# Reading a Nanobody Interface on TsaE, Edit by Edit

## The starting pose

The target was the tRNA threonylcarbamoyladenosine biosynthesis protein TsaE from Verrucomicrobiota, an ATPase family that helps bacteria make a modified base in tRNA. The binder was a nanobody, a single antibody domain that reaches its target mainly through three loops, CDR1, CDR2 and CDR3. Both chains are numbered sequentially from their first residue as shown.

Target sequence: MKKILTSEKETREFGAEIAGDLRPGDVLGLMGQLGAGKTHFTQGIVAALGSETAVTSPTFTLVNEYHDGRLPVFHFDFYRMDSPDEVVKIGWDEFLDEPGVVIVEWADKFPELLPDHTTWWKFSMAEDESRVLES

Starting design: EVQLVESGGGLVQPGGSLRLSCAASGRTFNILIMGWFRQAPGKGRELVASIKTISGSTYYPDSVEGRFTISRDNAKRMVYLQMNSLRAEDTAVYYCAALGLRSSGRLVQYWGQGTQVTVSS

The predicted pose of the binder on its target:
């Protein structure tokens, strides 16, 4: 599946569309270049699930949890993680076992951590600076 | 329980410098990250610097990159924020923060009470 998105708003709207199909236990692996829309896509998902919490990258918190929508969302960003062991230390396996959705930015940094049922999304920029989102 | 105490805030002219200090006490052995946040009037808290306790990896947002430097002294359980080339928009209450891992395996955030930094001509 390939989607061409021309704004941050369109990226959030597509995330909202994807949220309609999410079920407990789903894992989304987001990969691709900085600034290509991963956090906006995540914001669209979290908002569509009914959370009113603003989404930011979990640089300090290491994981952000959103419990106020119809499904819990556990938001990781591997960009600033130093090793797979750091991810495991903060309870990665326990988050995978909880009923909810795990969303991982920069997931391709440690692909060995993601389960086989992970849905992968690749974010890129086209020559006209539109965002291209592929699964 | 972890307690964080900030010091070093004050009034400074634009272009000036300040150094903030944060002393951590209590059960500090499982702190993973130390950092500084700021909150200007009418705005939310914004991360301005962090440092991982084991690797020493640092992070700065673009708004302060090249002007602010975080450092720490593990033996004294201190973290510092050197702020150079200060601007009026840096005026805020600055909070020391820590992310710790409890024995239960859960992450917890600890916050200081804040120290005022005012950049004014």

All structures here were modelled, and every effect was judged by calculation on the modelled interface, not measured at the bench.

In the starting model, the nanobody sat over a target loop running from Thr59 to Leu62. Binder residues Ile33, Phe37, Leu47, Ala97 and Leu99 all packed against the target's Phe60. To one side, Lys52 in CDR2 faced the target's acidic Asp82 and Glu86, with Ser55 and Ser57 hydrogen-bonded to Asp82. To the other, Leu101 and Leu107 in CDR3 lay on the target helix at Lys89 and Ile90, and Arg106 paired with Glu98.

Each round altered one or more binder residues in the best design so far, called the parent. A variant became the new parent only if it was predicted to be better.

## CDR1 and CDR2 along the target's loops

In round 1, Leu32→Gly/Tyr59→Ser was expected to weaken binding by a wide margin, so the starting design remained the parent. Leu32, in CDR1, had lightly touched the target's Leu62, Lys89 and Ile90, while Tyr59, in CDR2, had packed against the target's Thr59 and Arg80. The variant could not be placed with confidence, so it offered no new contacts to read. Both edits removed bulk, which probably left less surface to hold the target.

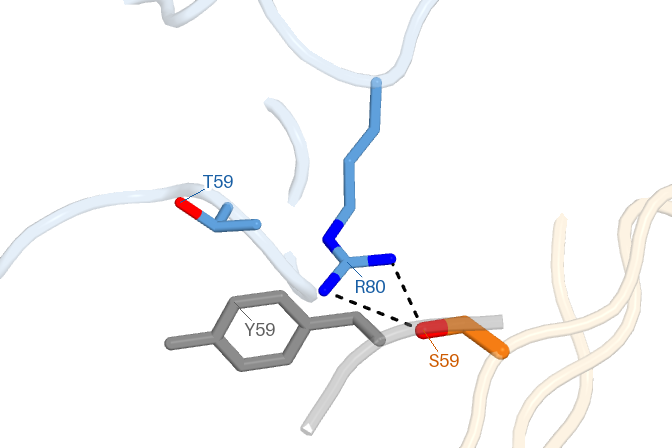
Close-up of the Tyr59→Ser edit near target residues Thr59 and Arg80, with the old side chain in gray, the new one in orange and the target in blue. Throughout, dashed lines are the polar contacts of just the one model drawn; the text counts only contacts that most of the models share.

With the parent as the baseline, round 2's Ser50→Tyr/Lys52→Ser/Tyr59→Phe was predicted to lower affinity for the target greatly, and it was dropped. All three positions are in CDR2. Ser50 had only grazed Phe60, and Tyr59 had packed as before. Lys52 had done more: its side chain hydrogen-bonded to the backbone of the target's Arg80 and formed salt bridges with Asp82 and Glu86. Again no reliable placement emerged. A likely contributor is that serine carries no charge to pair with those two acids.

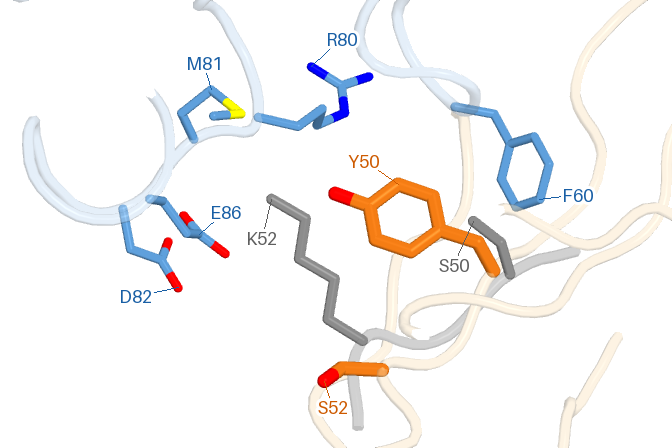
Close-up of the Lys52→Ser and Ser50→Tyr edits near target residues Phe60, Arg80, Met81, Asp82 and Glu86.

## CDR3 against Phe60, Thr61 and Leu62

In round 3, the interaction made by the Ser50→Ile/Leu99→Glu/Arg106→Tyr variant was predicted to lose a great deal of strength against the parent, which stayed in place. Leu99, in CDR3, had packed on the target's Phe60, Thr61 and Leu62, and Arg106 had held its salt bridge with the target's Glu98. The model settled on no trustworthy pose for the variant. Glutamate's negative charge was probably a poor match for the largely hydrophobic surface that Leu99 had covered, though the three edits cannot be separated.

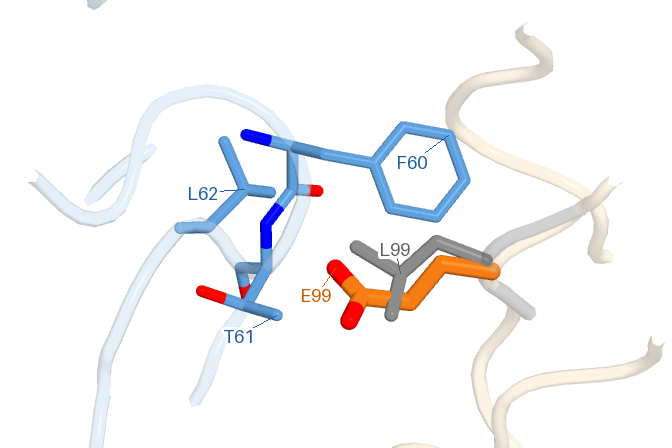
Close-up of the Leu99→Glu edit near target residues Phe60, Thr61 and Leu62, with the variant laid onto the earlier design's pose.

In round 4, Ile31→Thr/Leu99→Asn appeared beneficial to binding by calculation, a plain gain, and the variant became the new parent. Residue 31, in CDR1, had no steady target contact before or after. At position 99, packing on Thr61 and Leu62 gave way to side-chain hydrogen bonds to the backbone of the target's Phe60 and Thr61, with packing on Phe60 retained. Leu32 and Leu107 also came to pack on Leu62, and Gln109 on Phe60. Asparagine's polar side chain, able to bond where leucine's could not, may account for part of the gain.

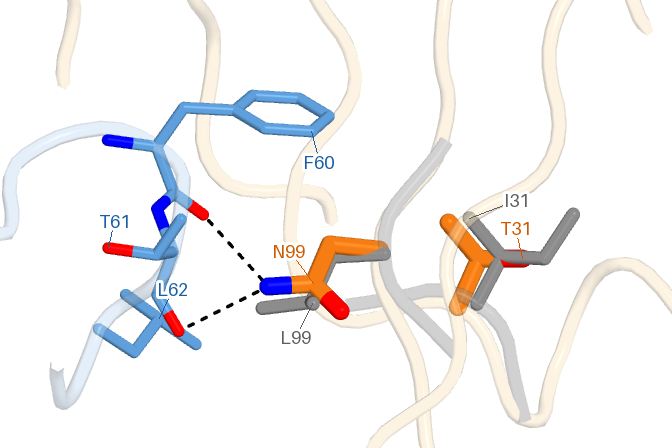
Close-up of the Leu99→Asn and Ile31→Thr edits near target residues Phe60, Thr61 and Leu62.

The computed effect of round 5's Ile33→Tyr/Asn99→Met on target engagement was a large reduction relative to the parent, and neither edit was kept. Ile33, in CDR1, had packed on the target's Phe60, beside the newly bonded Asn99. No dependable pose was found for the variant. Methionine's side chain is a poor hydrogen-bonding partner, so the bonds to the target backbone were probably given up, but the tyrosine may have mattered too.

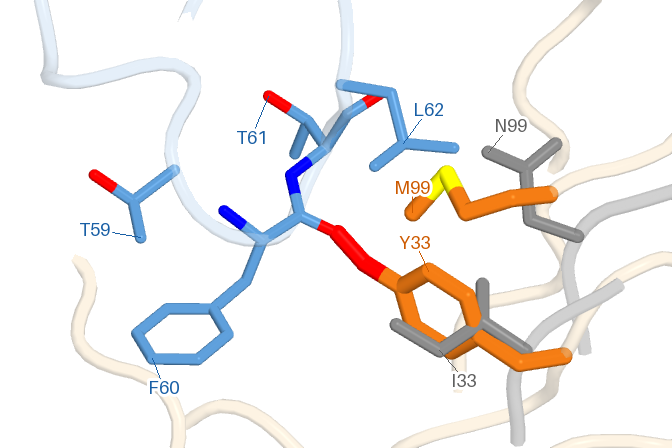
Close-up of the Ile33→Tyr and Asn99→Met edits near target residues Thr59, Phe60, Thr61 and Leu62.

## The end of CDR3 and the target helix

In round 6, Met34→Trp/Ile54→Ser/Gly105→Lys was expected to improve binding plainly, and all three edits passed into the new parent. Residue 34, in CDR1, touched the target's Phe60 only lightly both before and after. In CDR2, residue 54 exchanged a slight touch on Lys89 for one on Asp82, while Ser55 gained a backbone hydrogen bond to Asp82 and Ser57 lost its bond there. In CDR3, Gly105 had reached nothing, whereas Lys105 packed on the target's Gly91 and formed a salt bridge with Glu94. That pairing of opposite charges is a plausible source of the gain, though no variant isolated it.

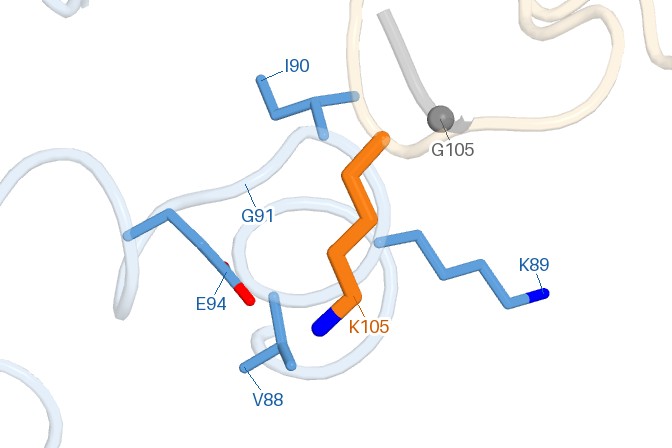
Close-up of the Gly105→Lys edit near target residues Val88, Lys89, Ile90, Gly91 and Glu94.

With the parent as the baseline, round 7's Leu32→Tyr/Leu107→Asn/Gln109→Val was predicted to lower affinity for the target greatly, and the parent stood. Tyr32 still packed on the target's Leu62, and Val109 still packed on Phe60. Asn107 hydrogen-bonded to the backbone of Thr61 but no longer packed on Leu62 and Ile90. Elsewhere, new contacts formed with Arg80, while Ile33 left Leu62, Ser55 lost its backbone bond to Asp82 and Lys105 came off Gly91. Polar asparagine probably suited the hydrophobic spot at 107 less well than leucine.

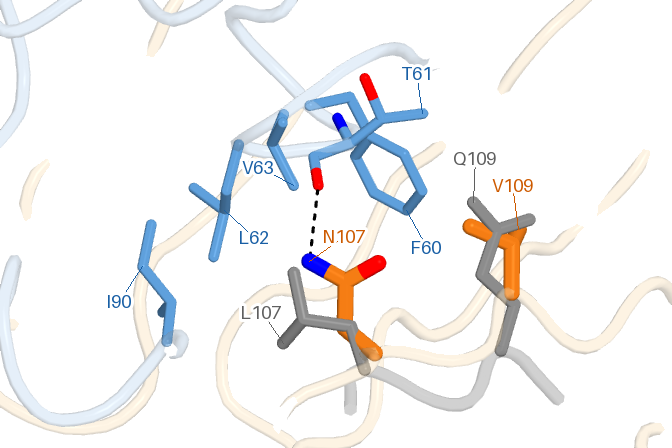
Close-up of the Leu107→Asn and Gln109→Val edits near target residues Phe60, Thr61, Leu62, Val63 and Ile90.

In round 8, the interaction made by the Ile33→Leu/Ile51→Asp/Leu107→Asn variant was predicted to lose much of its strength against the parent, which was retained. Ile33 had packed on the target's Phe60 and Leu62, and Leu107 on Leu62 and Ile90. Ile51, in CDR2, had no steady target contact. The variant's position on the target was too uncertain to interpret. Asparagine at 107 may again have cost hydrophobic contact, but the contacts cannot show what aspartate did at 51.

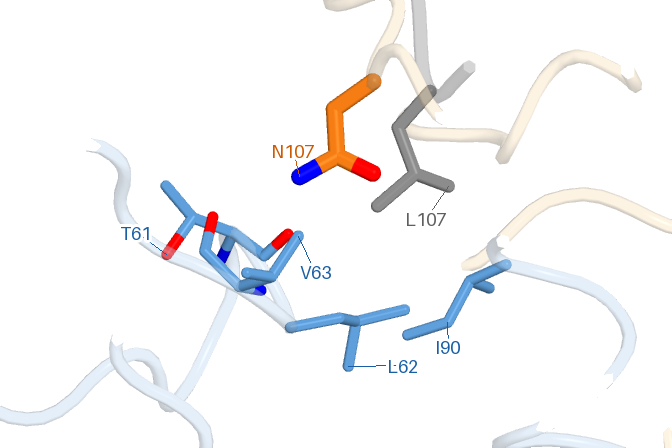
Close-up of the Leu107→Asn edit near target residues Thr61, Leu62, Val63 and Ile90, with the variant laid onto the earlier design's pose.

## CDR1 and CDR2 across Phe60, Arg80 and Asp82

In round 9, Leu32→Tyr/Trp34→Lys/Lys52→Trp appeared strongly detrimental to binding by calculation, and the parent was unchanged. Leu32 had packed on the target's Leu62, and Trp34 had brushed Phe60. Lys52 had kept its salt bridges with Asp82 and Glu86 and its bond to the backbone of Arg80. The variant gave no confident placement. Tryptophan has no positive charge to offer the two acids, which probably counted against it.

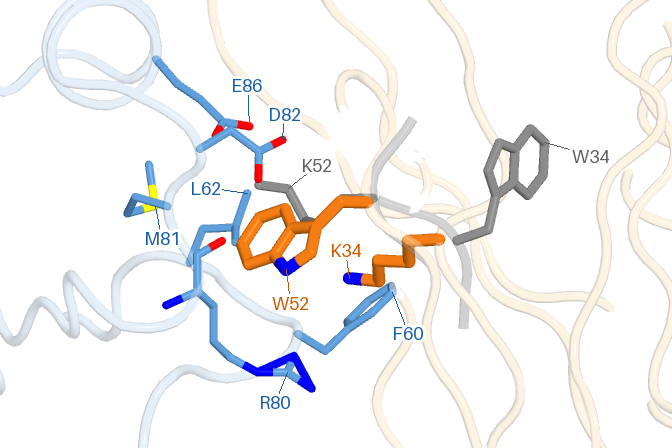
Close-up of the Lys52→Trp and Trp34→Lys edits near target residues Phe60, Leu62, Arg80, Met81, Asp82 and Glu86, with the variant laid onto the earlier design's pose.

The computed effect of round 10's Ile33→Leu/Arg102→Leu/Gln109→Phe on target engagement was comparable to the parent, so the edits were not adopted. Leu33 packed on the target's Phe60 and Leu62 just as isoleucine had. Residue 102, in CDR3, touched nothing steadily in either form, and Phe109 added Thr61 to its contact with Phe60. Ser50 gained packing on Phe60 and a hydrogen bond to Arg80, and the backbone of Ser57 also bonded to Arg80. Against that, Leu32 left Leu62 and Ser55 lost both bonds to Asp82. These gains and losses may roughly have cancelled.

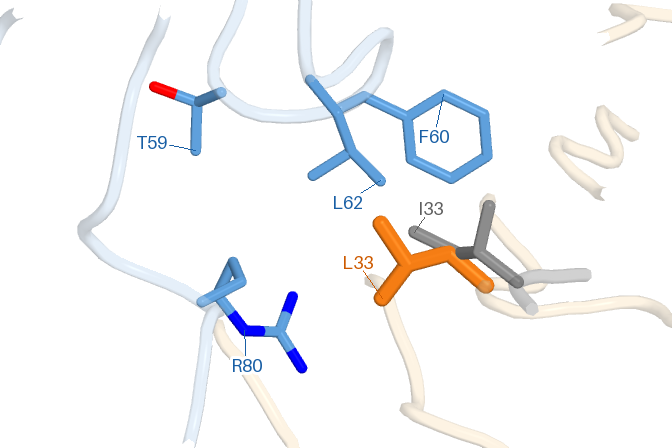
Close-up of the Ile33→Leu edit near target residues Thr59, Phe60, Leu62 and Arg80.

In round 11, Lys52→Val/Ala97→Val/Ala98→Ile was expected to weaken binding, a plain loss, and the parent held. In CDR3, residues 97 and 98 met the target's Phe60 much as before. Val52 packed on Arg80 but lost the salt bridges with Asp82 and Glu86. Ser54 formed hydrogen bonds to both acids, yet Ile33 left Leu62, Tyr59 left Arg80 and Gln109 left Phe60. An uncharged valine probably could not replace lysine beside two negative charges.

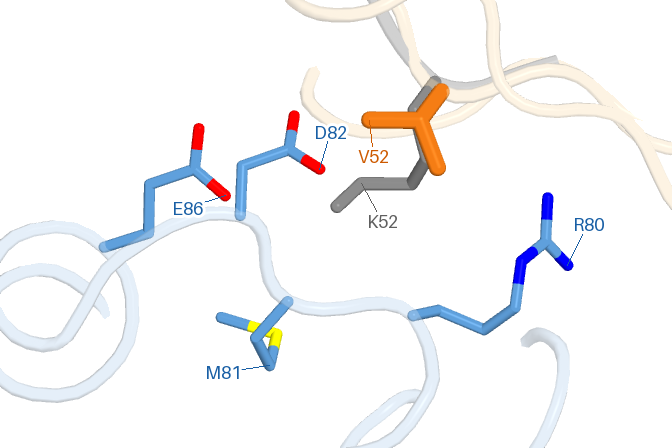
Close-up of the Lys52→Val edit near target residues Arg80, Met81, Asp82 and Glu86.

With the parent as the baseline, round 12's Leu32→Tyr/Ile33→Leu was predicted to lower affinity for the target, again plainly, and was set aside. Tyr32 packed on the target's Leu62 and added Ile90, while Leu33 kept its contacts with Phe60 and Leu62. Losses appeared elsewhere: Ser55's backbone bond to Asp82, Tyr59's packing on Arg80 and Leu101's packing on Lys89. The contacts at the edited positions do not explain the result.

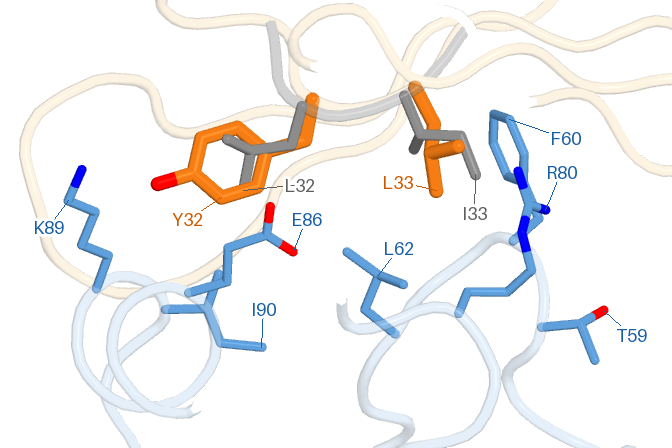
Close-up of the Ile33→Leu and Leu32→Tyr edits near target residues Thr59, Phe60, Leu62, Arg80, Glu86, Lys89 and Ile90.

In round 13, the interaction made by the Leu32→Tyr/Ile33→Pro/Asn99→Leu variant was predicted to lose much of its strength against the parent, which continued unchanged. In the parent, Leu32 and Ile33 had packed on the target's Leu62, and Asn99 had bonded to the backbone of Phe60 and Thr61. No pose could be trusted for the variant. Leucine's side chain cannot form hydrogen bonds, which may explain part of the loss.

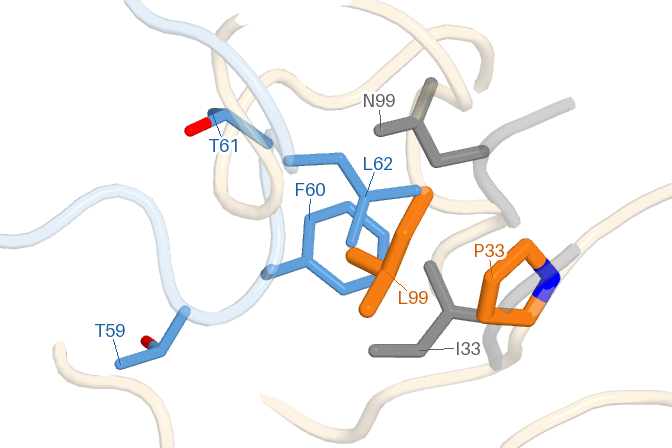
Close-up of the Asn99→Leu and Ile33→Pro edits near target residues Thr59, Phe60, Thr61 and Leu62, with the variant laid onto the earlier design's pose.

## The three loops together

In round 14, Leu101→Val/Leu107→Thr/Gln109→Phe appeared detrimental to binding by calculation, a plain loss, and the parent was kept. Val101 made only slight contact with the target's Lys89 and Ile90. Thr107 held Ile90 but lost Leu62, while Phe109 packed on Phe60 and Thr61. New contacts formed with Arg80, but Lys105 lost its salt bridge with Glu94. The smaller side chains at 101 and 107 probably offered less hydrophobic surface.

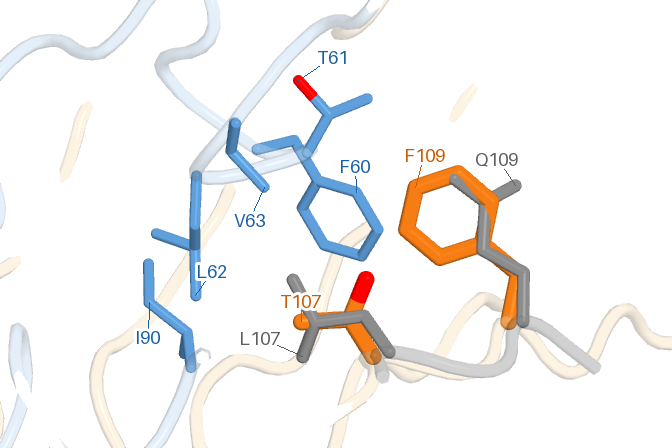
Close-up of the Leu107→Thr and Gln109→Phe edits near target residues Phe60, Thr61, Leu62, Val63 and Ile90.

The computed effect of round 15's Ser54→Thr/Thr58→Asn/Asn99→Gly on target engagement was a plain reduction relative to the parent, which stayed. In CDR2, Thr54 moved its slight touch from the target's Asp82 to Lys89, and Asn58 lost a faint contact with Arg80. Gly99 lost both backbone-directed hydrogen bonds and only grazed Phe60. Ser57 regained a bond to Asp82, but Lys105 came away from Gly91. Glycine has no side chain with which to make asparagine's bonds, a probable part of the loss.

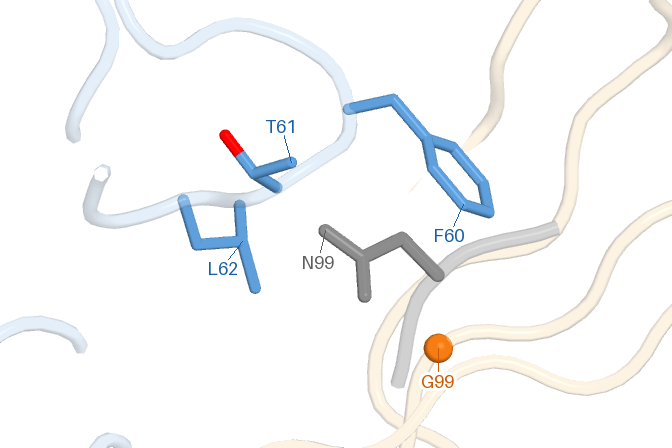
Close-up of the Asn99→Gly edit near target residues Phe60, Thr61 and Leu62.

In round 16, Ile33→Leu/Ser55→Asp/Leu107→Trp was expected to weaken binding severely, and the parent remained. Leu33 kept its packing, and Trp107 still covered the target's Leu62 and Ile90 while bonding to the backbone of Thr61. Ser55, however, had made hydrogen bonds to Asp82, and its aspartate replacement put a second negative charge close by. Repulsion between these like charges probably hurt, although Asn99 also lost its bond to Thr61.

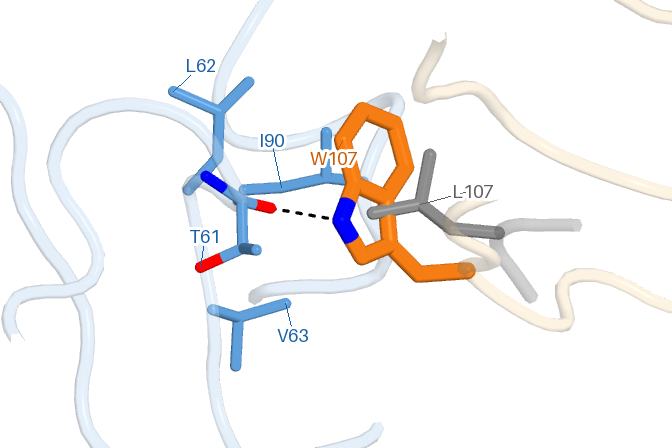
Close-up of the Leu107→Trp edit near target residues Thr61, Leu62, Val63 and Ile90.

With the parent as the baseline, round 17's Leu32→Phe/Gly35→Asn/Ser54→Phe was predicted to lower affinity for the target greatly, and none of it was carried forward. Leu32 had packed on the target's Leu62, while Gly35, in CDR1, and Ser54 had made only slight contact with Phe60 and Asp82. The model found no convincing pose. All three replacements were larger, so crowding is possible, but the contacts cannot confirm it.

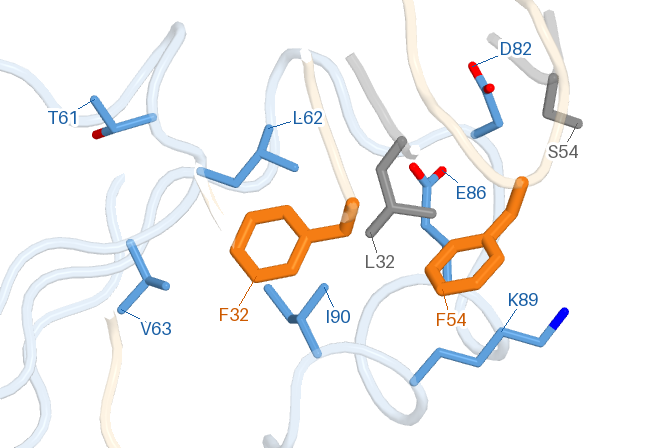
Close-up of the Leu32→Phe and Ser54→Phe edits near target residues Thr61, Leu62, Val63, Asp82, Glu86, Lys89 and Ile90.

In round 18, the interaction made by the Ile33→Leu/Trp34→Ser/Gln109→Val variant was predicted to gain strength over the parent, a plain improvement, and it became the new parent. Leu33 kept its packing on the target's Phe60 and Leu62, Ser34 still brushed Phe60, and Val109 touched Phe60 and Thr61 lightly. Ser50 gained packing on Phe60 and a bond to Arg80, and Ser57 a backbone bond to Arg80. Leu32 left Leu62, and Ser55 lost its bonds to Asp82. Round 10 showed the same shifts around the edits without a gain, so these contacts alone do not explain the result.

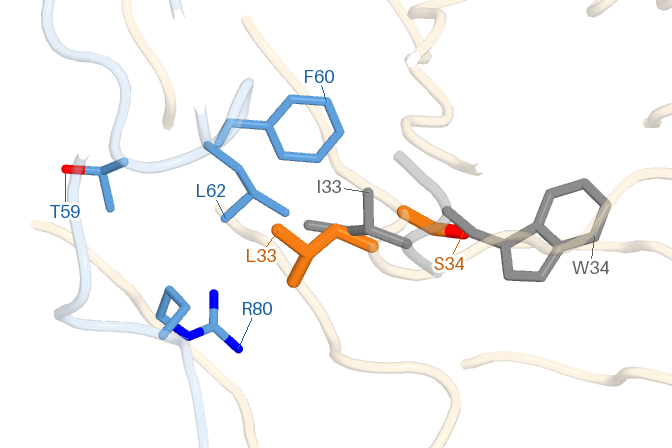
Close-up of the Ile33→Leu and Trp34→Ser edits near target residues Thr59, Phe60, Leu62 and Arg80.

The variant from round 18 was the best design overall, with a large predicted improvement over the starting one.

Final design: EVQLVESGGGLVQPGGSLRLSCAASGRTFNTLLSGWFRQAPGKGRELVASIKTSSGSTYYPDSVEGRFTISRDNAKRMVYLQMNSLRAEDTAVYYCAANGLRSSKRLVVYWGQGTQVTVSS

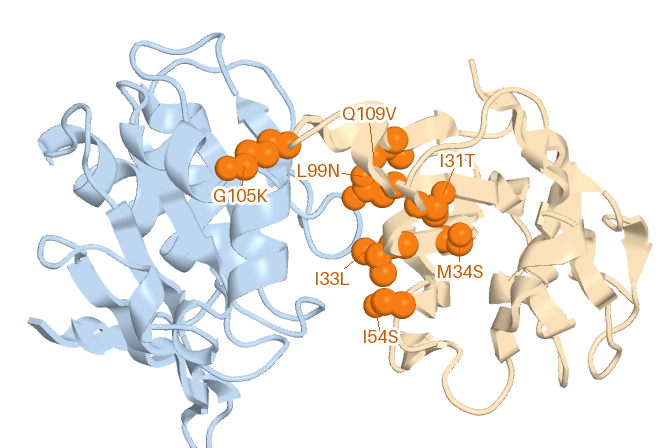
The whole final complex, with the target in pale blue, the binder in pale orange and the side chains that differ from the start as orange spheres.

## What this target wants from a binder

The predictions favored a binder that covered the target's Phe60, Leu62 and Ile90 with hydrophobic side chains and met its acidic residues with positive charge. Most edits came in groups, so these lessons describe patterns rather than proven single causes.

Position 52 called for lysine, facing Asp82 and Glu86; serine, tryptophan and valine all appeared in weaker variants. Lysine at 105, facing Glu94, arrived with a gain but was never tested alone. Near Asp82, an added acid is best avoided, as the aspartate at 55 suggested.

Position 99 favored asparagine, which could bond to the backbone of Phe60 and Thr61 and still pack on Phe60. Glutamate, methionine, leucine and glycine there all accompanied losses. Position 107 favored leucine against Leu62 and Ile90; asparagine, threonine and tryptophan fared worse in company, even though tryptophan kept the packing.

In CDR1, leucine at 32 was the safest choice, since glycine, tyrosine and phenylalanine appeared only in weaker variants. Position 33 accepted isoleucine or leucine with the same packing, while tyrosine and proline came with large losses. In CDR2, tyrosine at 59 was better left alone, as serine and phenylalanine both featured in poor variants. Position 109 was less clear: valine appeared in both a large loss and a gain, so its value seemed to depend on its neighbors.